# Side-chain swaps in a nanobody modelled against Cas1

The target is a sequence from the CRISPR-associated endonuclease Cas1 of Mycoplasmopsis synoviae, and the binder is a nanobody. Structures and outcomes here are computed, so any statement about binding is a prediction drawn from a modelled interface.

Target: MAKKVVEIKETEYLFFYLNSLIVKKENNKIVLPLSNIDTILISNPYCTISVPLINAIVSNNINLIICNKDFEPNVQLLSIIPNFDTFKT

Starting nanobody: QVQLVESGGGLVQAGGSLRLACIASGRTSSINVMAWFRQAPGKEREFVAAIFWKFGVAYYGESVKGRFTISRDNAKNTVYLQMNRLKPEDTAVYFCAATTRDDLDDFSESEFDFWGQGTQVTVSS

In silico complex, binder last:
């Protein structure tokens, strides 16, 4: 199954529930299953991300990239515990 | 009940850029996600990009990662696909699609209920 790149352009709060990324804005939310995601790019510098979501991103071998205040890629999440999945590319 | 009209296709040299537009009309308030798919001759339709209508959340297929950007203008009921660093393998008919579903899984073409007629993009070397 082809995995997708997700870009978070305008959202304020990102959290984790039931193996899904929850994107919440005001009184509305959307649910994005983590199993279909290869990369999450947070291009809005004012987003909030929860610790449970960060750990779930690592557990699902998802690449997390965060932009700086000038909207340029600046941060990549790296796991302290190496991923030894020998079938991963 | 939702009509989609694409524009902006054409012929471009490799390495060049094009900007596609898709204007939605009809019952547009129920749209949850708008997307671009493409179909090269002899191939199945391929997911390119999608954007949630009410959130700034976008999805991209891996083949266009870093080269294409999807955006929306809700006031004009329009979605754009900015295509940069075009390659000959990007040559295809590009289709705009929309869905009212909130249970999307892998962004397969079967999850989208409304389709445009397509616009041809040809990238020459």
């Amino acid at each position: 199954m082809a995995k997708k790149v997700v870009e978070i352009k305008e959202t304020e709060y990102l959290f984790f529930y039931l193996n899904s990324l929850i994107v919440k804005k005001e009184n509305n939310k959307i649910v994005l299953p983590l199993s279909n995601i290869d990369t999450i790019l947070i291009s809005n510098p004012y987003c909030t991300i929860s610790v449970p979501l960060i750990n779930a991103i690592v557990s699902n071998n998802i690449n997390l990239i965060i932009c700086n205040k000038d909207f340029e890629p600046n941060v990549q999440l790296l796991s302290i515990i190496p991923n030894f999945d020998t079938f991963k590319t | 009940q939702v009509q989609l009209v694409e524009s902006g296709g054409g012929l471009v040299q490799a390495g060049g850029s094009l900007r596609l537009a898709c204007i939605a009309s009809g019952r547009t308030s129920s749209i949850n996600v708008m997307a671009w798919f493409r179909q090269a001759p002899g191939k199945e339709r391929e997911f390119v990009a999608a954007i949630f209508w009410k959130f700034g959340v976008a999805y991209y297929g891996e083949s266009v990662k870093g080269r294409f950007t999807i955006s929306r203008d809700n006031a004009k009921n329009t979605v754009y696909l900015q295509m940069n660093r075009l390659k000959p393998e990007d040559t295809a008919v590009y289709f705009c699609a929309a869905t009212t579903r909130d249970d999307l899984d892998d962004f397969s073409e079967s999850e989208f209920d409304f389709w445009g007629q397509g616009t041809q993009v040809t990238v020459s070397s």

Numbering runs sequentially along each chain, without an antibody scheme. Of the residues discussed, those numbered below 40 are the target's and the rest are the binder's.

The starting binder lays CDR2 along a target strand, with G56, A58 and framework Y60 making backbone hydrogen bonds to K9, E7 and V5. Binder F52, F55, V57 and Y59 cover a largely hydrophobic patch that includes target V6, I8, V23, I30 and L32. CDR3 reaches target M1 and N36.

Each variant is built on and compared with the template, the best design so far.

## 1. What does A58V do?

It scores above the starting design and becomes the template. Valine keeps alanine's backbone bond to target E7 and adds side-chain contact with E7 and K9. That packing, and valine's preference for strands, may outweigh the loss of hydrogen bonds from binder Y60 to E7 and I70 to K9.

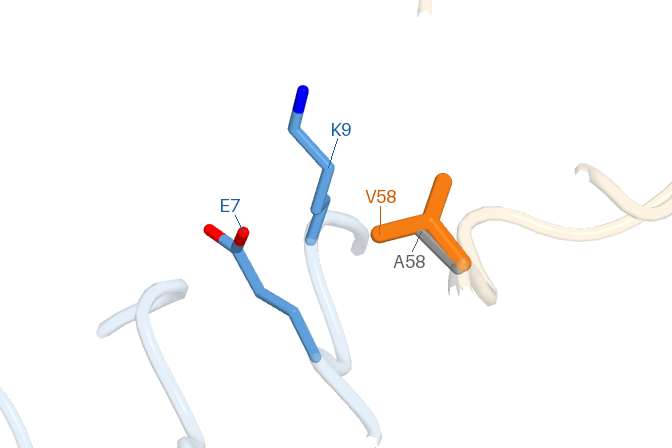
A58V beside E7 and K9, with the old side chain gray, the new one orange and target residues blue. Throughout, dashed lines are the polar contacts of just the one model drawn; the discussion ignores those that don't recur across predictions.

## 2. How does G56N/V58S/D106N fare?

This variant scores far below the template. N56 rests against target K9 and E10 but lacks glycine's backbone bonds to E10 and E12. The small, polar S58 gives up valine's packing, and N106 in CDR3 leaves target M1. Any of these could contribute.

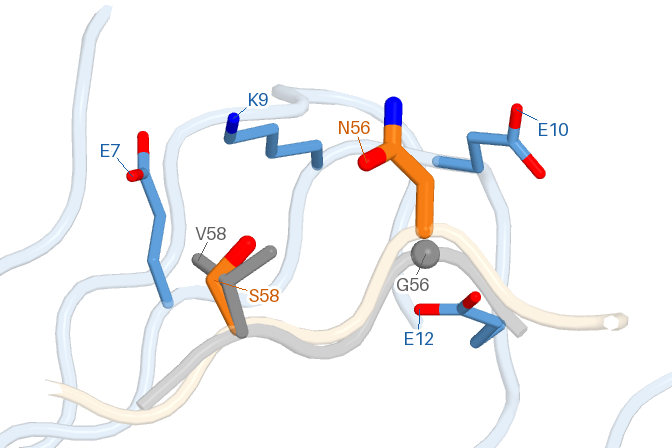
G56N and V58S with target E7, K9, E10 and E12.

## 3. What comes of F55W/V58L/D105E/F107Y?

The result is far below the template. The larger W55 loses target V23, while L58 keeps valine's contacts. In CDR3, E105 no longer hydrogen-bonds to target N36, and Y107 trades K4 for a faint touch on L32. No single swap can be blamed.

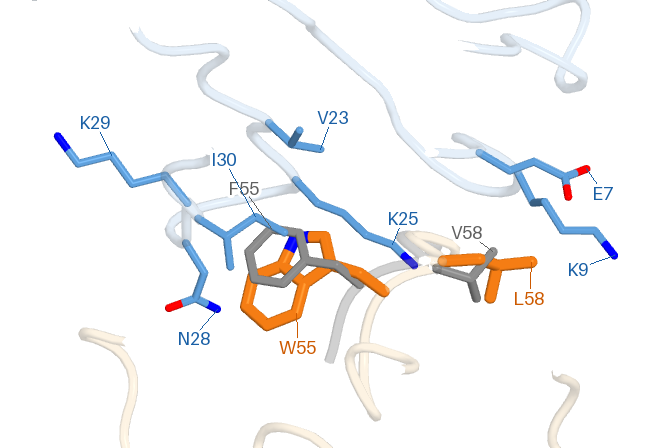
F55W and V58L near target E7, K9, V23, K25 and I30.

## 4. What happens with F55S?

On its own, it scores far below the template. Phenylalanine lies against target V23, K25, N28, K29 and I30, whereas the serine variant cannot be placed reliably. A small polar side chain probably leaves too little hydrophobic surface to anchor CDR2 here.

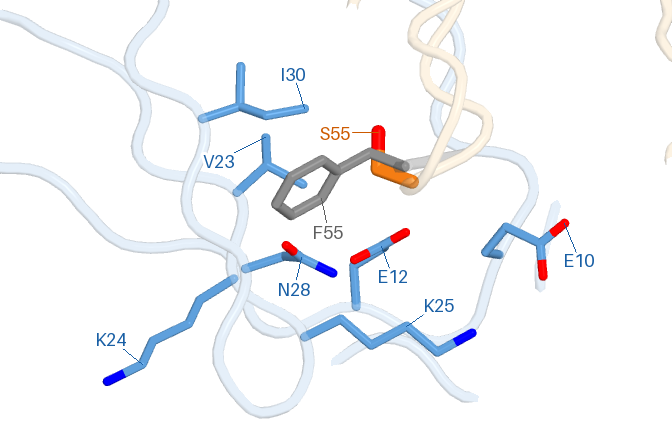
F55S with target E12, V23, K25, N28 and I30.

## 5. Where does F55V/Y59F/D105Y/D106Y land?

It lands far below the template. V55 reaches only target N28 and I30, and F59 loses K4. Y105 gains P33 but drops the side-chain bond to N36, Y106 leaves M1, and binder R72 loses its salt bridge to E10. Thinner CDR2 packing is one plausible cause.

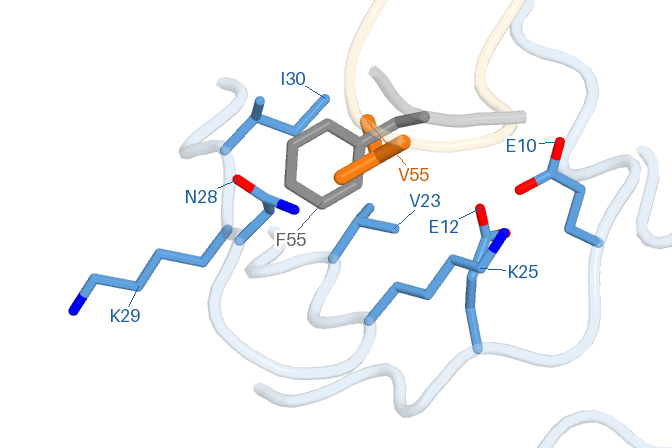
F55V among target V23, K25, N28 and I30.

## 6. How does G56T compare?

This single swap scores far below the template. Glycine's backbone bonds to target K9, E10 and E12, but threonine yields no dependable model of the complex. Glycine can adopt backbone angles that a branched residue resists, which may be what this spot requires.

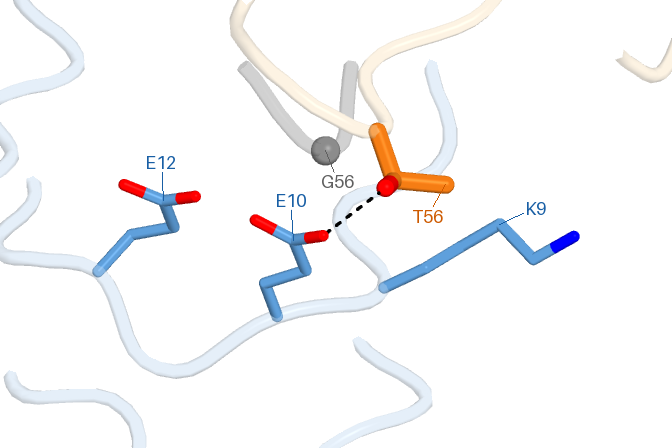
G56T beside target K9, E10 and E12.

## 7. What follows from F55G/G56R/Y59S?

The variant scores far below the template. R56 gains a salt bridge to target E12 and a hydrogen bond to N28, though it sits near the like-charged K25. G55 and S59 surrender their predecessors' packing, with S59 bonding to the V5 backbone instead. The new polar contacts apparently cannot compensate.

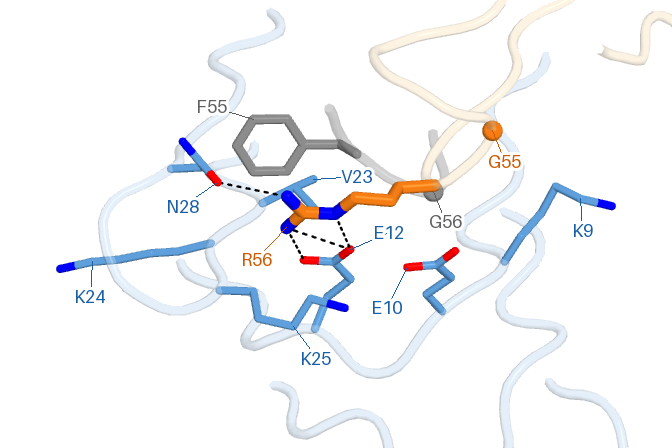
G56R and F55G with target K9, E10, E12, K25 and N28.

## 8. What is the effect of F52P/V57I/V58L/D106S?

It scores below the template. P52 loses target L32, I57 loses I30, and the unchanged Y59 slips off K4, while L58 and S106 keep the old contacts. Looser coverage of the hydrophobic patch may be responsible, though proline could also strain CDR2.

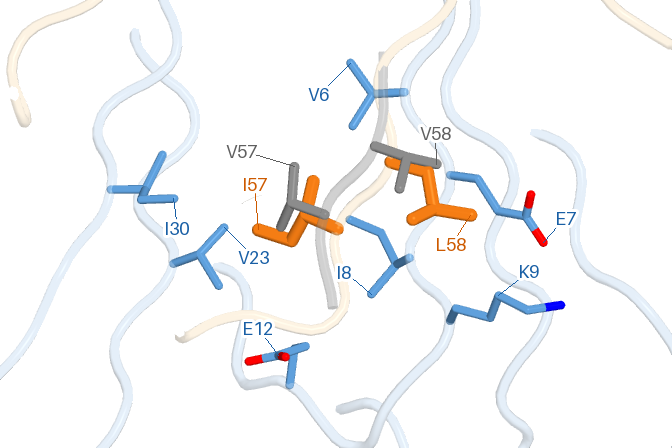
V57I and V58L near target E7, I8, K9, V23 and I30.

## 9. How does K54E/Y59L/F107Y turn out?

It scores above the template and replaces it, carrying all three swaps forward. L59 holds target V6 and L32 but releases K4, and Y107 moves from K4 to L32. Position 54 only grazes target K25 before and after, although glutamate may suit that positive neighbour better than lysine. With binder F52 also losing L32 and R72 its salt bridge, the contacts do not clearly explain the gain.

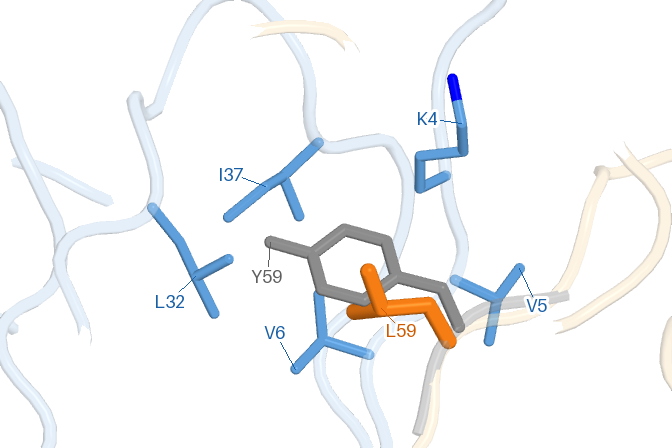
Y59L with target K4, V6 and L32.

## 10. What does G56R do alone?

It scores below the template. Arginine keeps the backbone bond to target K9 but loses glycine's bonds to E10 and E12, and brings positive charge close to K9. Those costs seem to outweigh its new side-chain contact with K9 and E10.

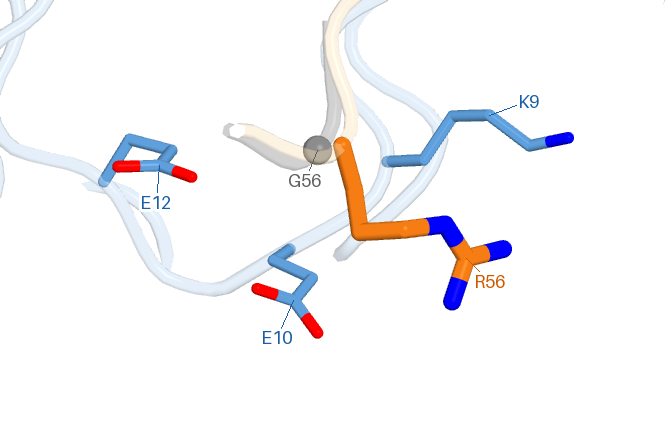
G56R beside target K9, E10 and E12.

## 11. How does F55R/G56Y/V58R perform?

It falls far below the template. R55 and R58 form salt bridges to target E12 and E7. However, R55 retains only I30 of phenylalanine's packing, Y56 loses the backbone bonds to E10 and E12, and R58 sits near positive K9. Pairing charges appears a poor trade for the earlier fit.

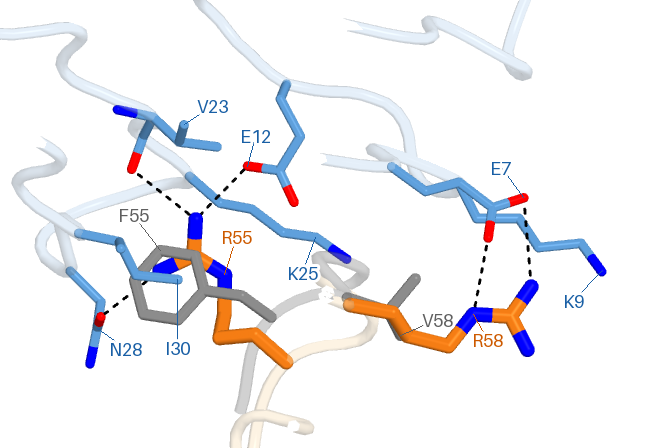
F55R and V58R with target E7, K9, E12, V23 and I30.

## 12. What about F52M/G56L/V58W/D106Y?

This set scores far below the template. Its placement is too uncertain to say what replaces the old contacts with target I30, E7, K9 and K4. Losing G56 is a reasonable suspect given the single swaps there, but tryptophan's bulk at 58 could also matter.

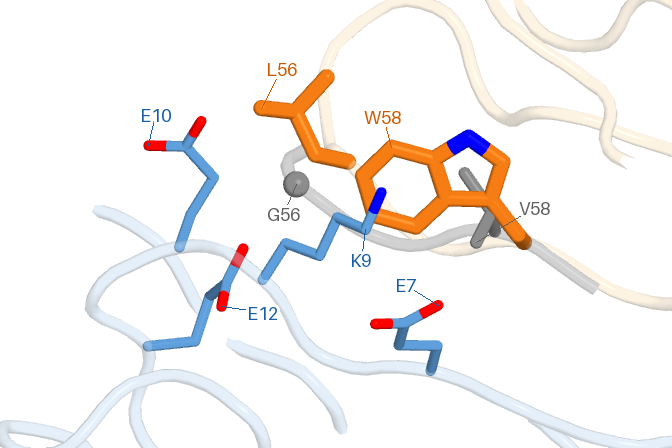
G56L and V58W near target E7, K9, E10 and E12.

## 13. Where does F52W/F55K/V57I/D105N stand?

It stands far below the template. W52 adds target L32, and I57 and N105 preserve their contacts. K55 forms a salt bridge to E12 but abandons most of phenylalanine's patch, while binder G56 and D106 lose bonds to E12 and K4. Again, charge may be no substitute for packing at 55.

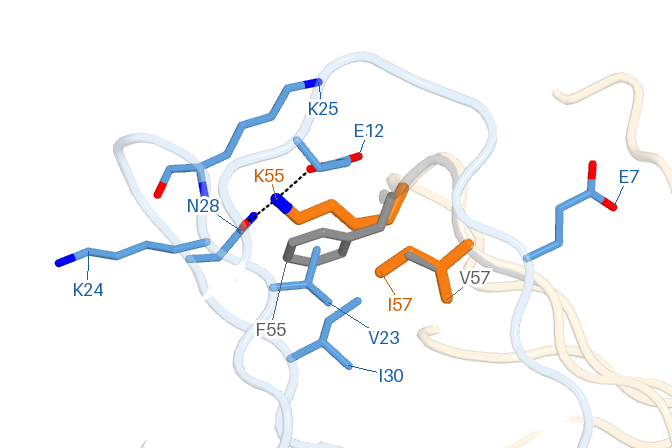
F55K and V57I with target E12, V23, K25 and I30.

## 14. What results from F52L/F55I/E111D?

The variant scores about level with the template, which stays. L52 keeps target I30, and position 111 has no lasting contact either way. I55 holds V23, K25 and I30, exchanging N28 and K29 for E12 and K24. An aromatic ring therefore seems unnecessary at 55.

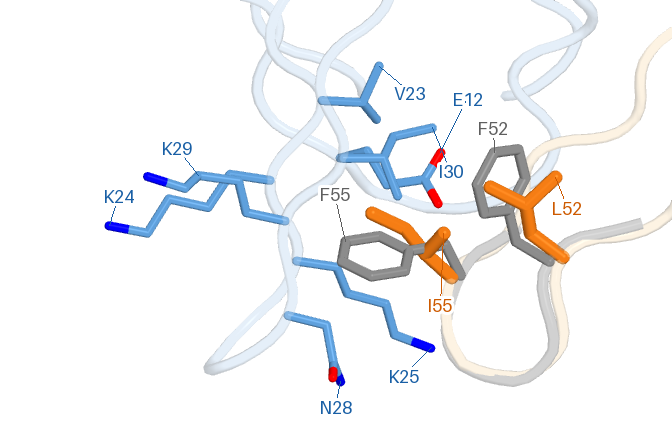
F55I and F52L near target E12, V23, K24, K25 and I30.

## 15. How does F52V measure up?

It scores roughly the same as the template and is not kept. Valine still touches target I30, suggesting that a smaller hydrophobic residue suffices. Nearby, binder V57 loses I8, and L59 trades L32 for K4.

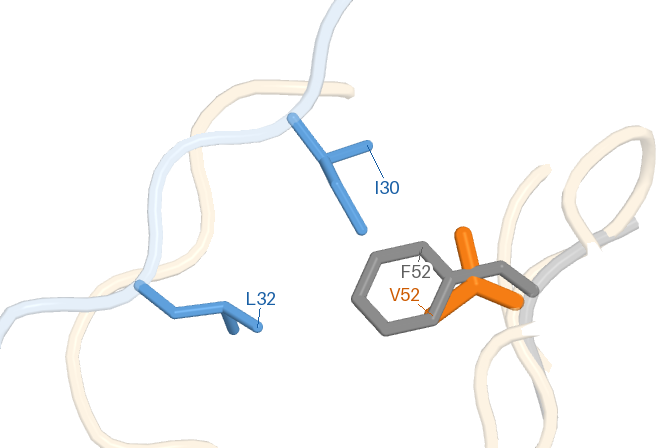
F52V with target I30 and L32.

## 16. What does F52E/F55Y/G56N bring?

It scores far below the template. Y55 keeps phenylalanine's contacts and adds hydrogen bonds to the backbone of target N28 and K29. But E52 sets a charge against hydrophobic I30, and N56, though bonded to E10, loses glycine's backbone bonds. These two are the likelier culprits.

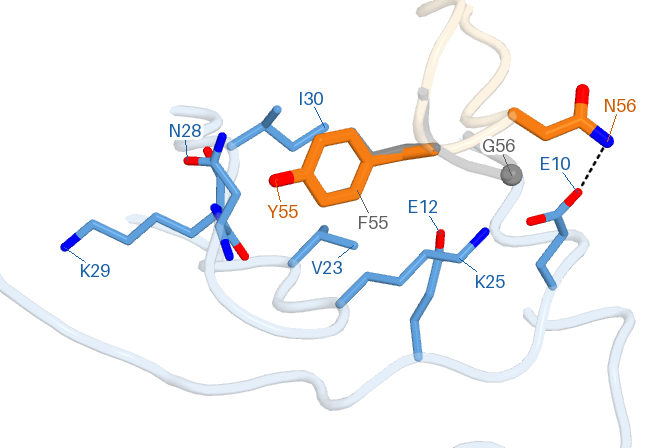
F55Y and G56N with target E10, E12, N28, K29 and I30.

## 17. How does V58I/L59Q/D105E/D106L do?

It comes out far below the template. I58 loses side-chain contact with target E7, and polar Q59 leaves L32, as does the unchanged Y107. E105 and L106 give up backbone bonds to N36 and K4, although L106 touches M1. The cost may be spread across both loops.

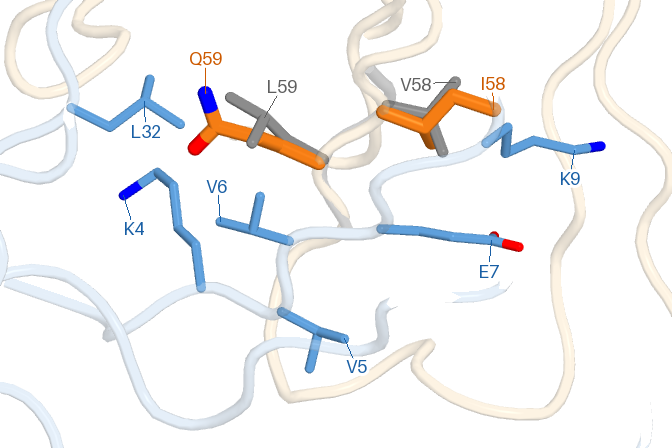
V58I and L59Q near target V6, E7, K9 and L32.

## 18. What happens with L59W?

Tryptophan scores far below the template. It keeps leucine's contacts with target V6 and L32 and adds K4 and I37, so the contacts alone do not explain the drop. The bulky double ring may fit awkwardly where leucine and tyrosine are accommodated.

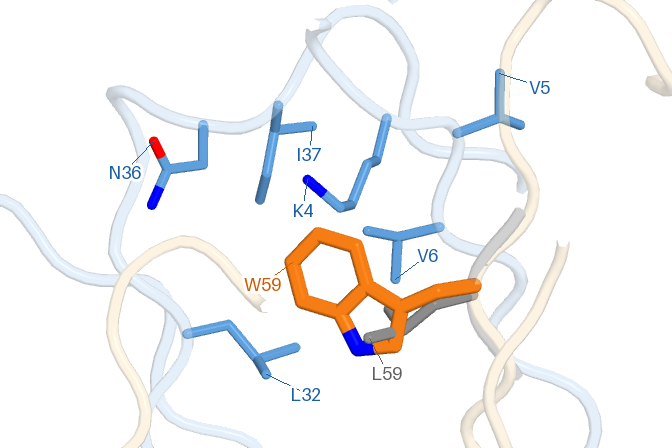
L59W with target K4, V6, L32 and I37.

## 19. What comes of F55I/L104I/D105E/Y107F?

This variant scores above the template and takes its place. I55 gains target E12 and K24, losing only K29. E105 keeps the backbone bond to N36 and adds P33, and binder L59 picks up K4. Position 104 still just brushes V31, and 107 stays on L32. F55I and D105E have both appeared in variants that brought no gain, so the credit belongs to the combination.

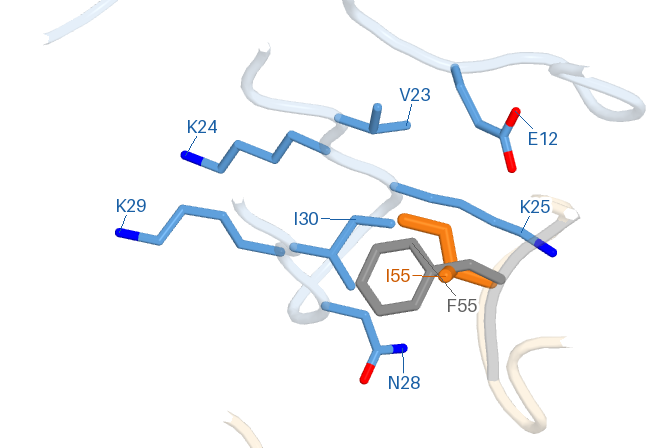
F55I among target E12, V23, K24, K25, N28 and I30.

## What does this target want from a binder?

The best design overall comes from variant 19 and scores far above the start, with a confidently predicted interface. It carries K54E/F55I/A58V/Y59L/L104I/D105E, with position 107 back to phenylalanine.

Final nanobody: QVQLVESGGGLVQAGGSLRLACIASGRTSSINVMAWFRQAPGKEREFVAAIFWEIGVVLYGESVKGRFTISRDNAKNTVYLQMNRLKPEDTAVYFCAATTRDDIEDFSESEFDFWGQGTQVTVSS

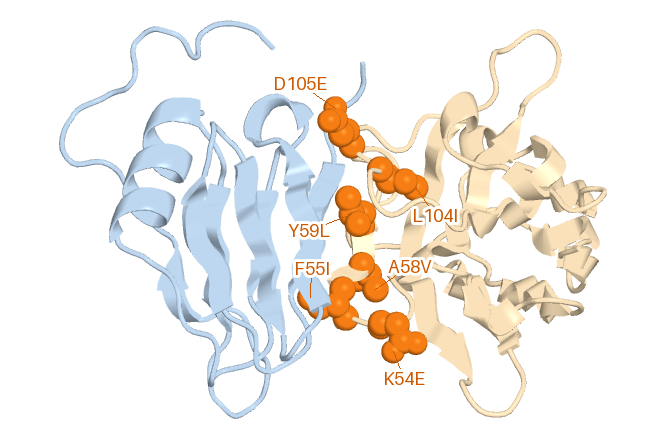
The final complex, with the target pale blue, the binder pale orange and side chains that differ from the start as orange spheres.

The predictions favor a binder whose backbone at 56, 58 and 60 pairs with target K9, E7 and V5. Glycine is preferred at 56, where it also bonds to E10 and E12, and valine improves on alanine at 58.

They also favor hydrophobic side chains of suitable size: isoleucine or phenylalanine at 55 and valine at 57 over target V23 and I30, and leucine or tyrosine at 59 against V6. Position 52 is more forgiving, accepting phenylalanine, leucine or valine beside I30. In the best design, binder E105, D106 and F107 add support at N36, K4 and L32, and K65 forms a salt bridge to D38.

The predictions argue against replacing G56, putting small or charged residues at 55, or placing tryptophan at 59. Despite the target's many charges, variants that trade close packing for salt bridges score far below their templates.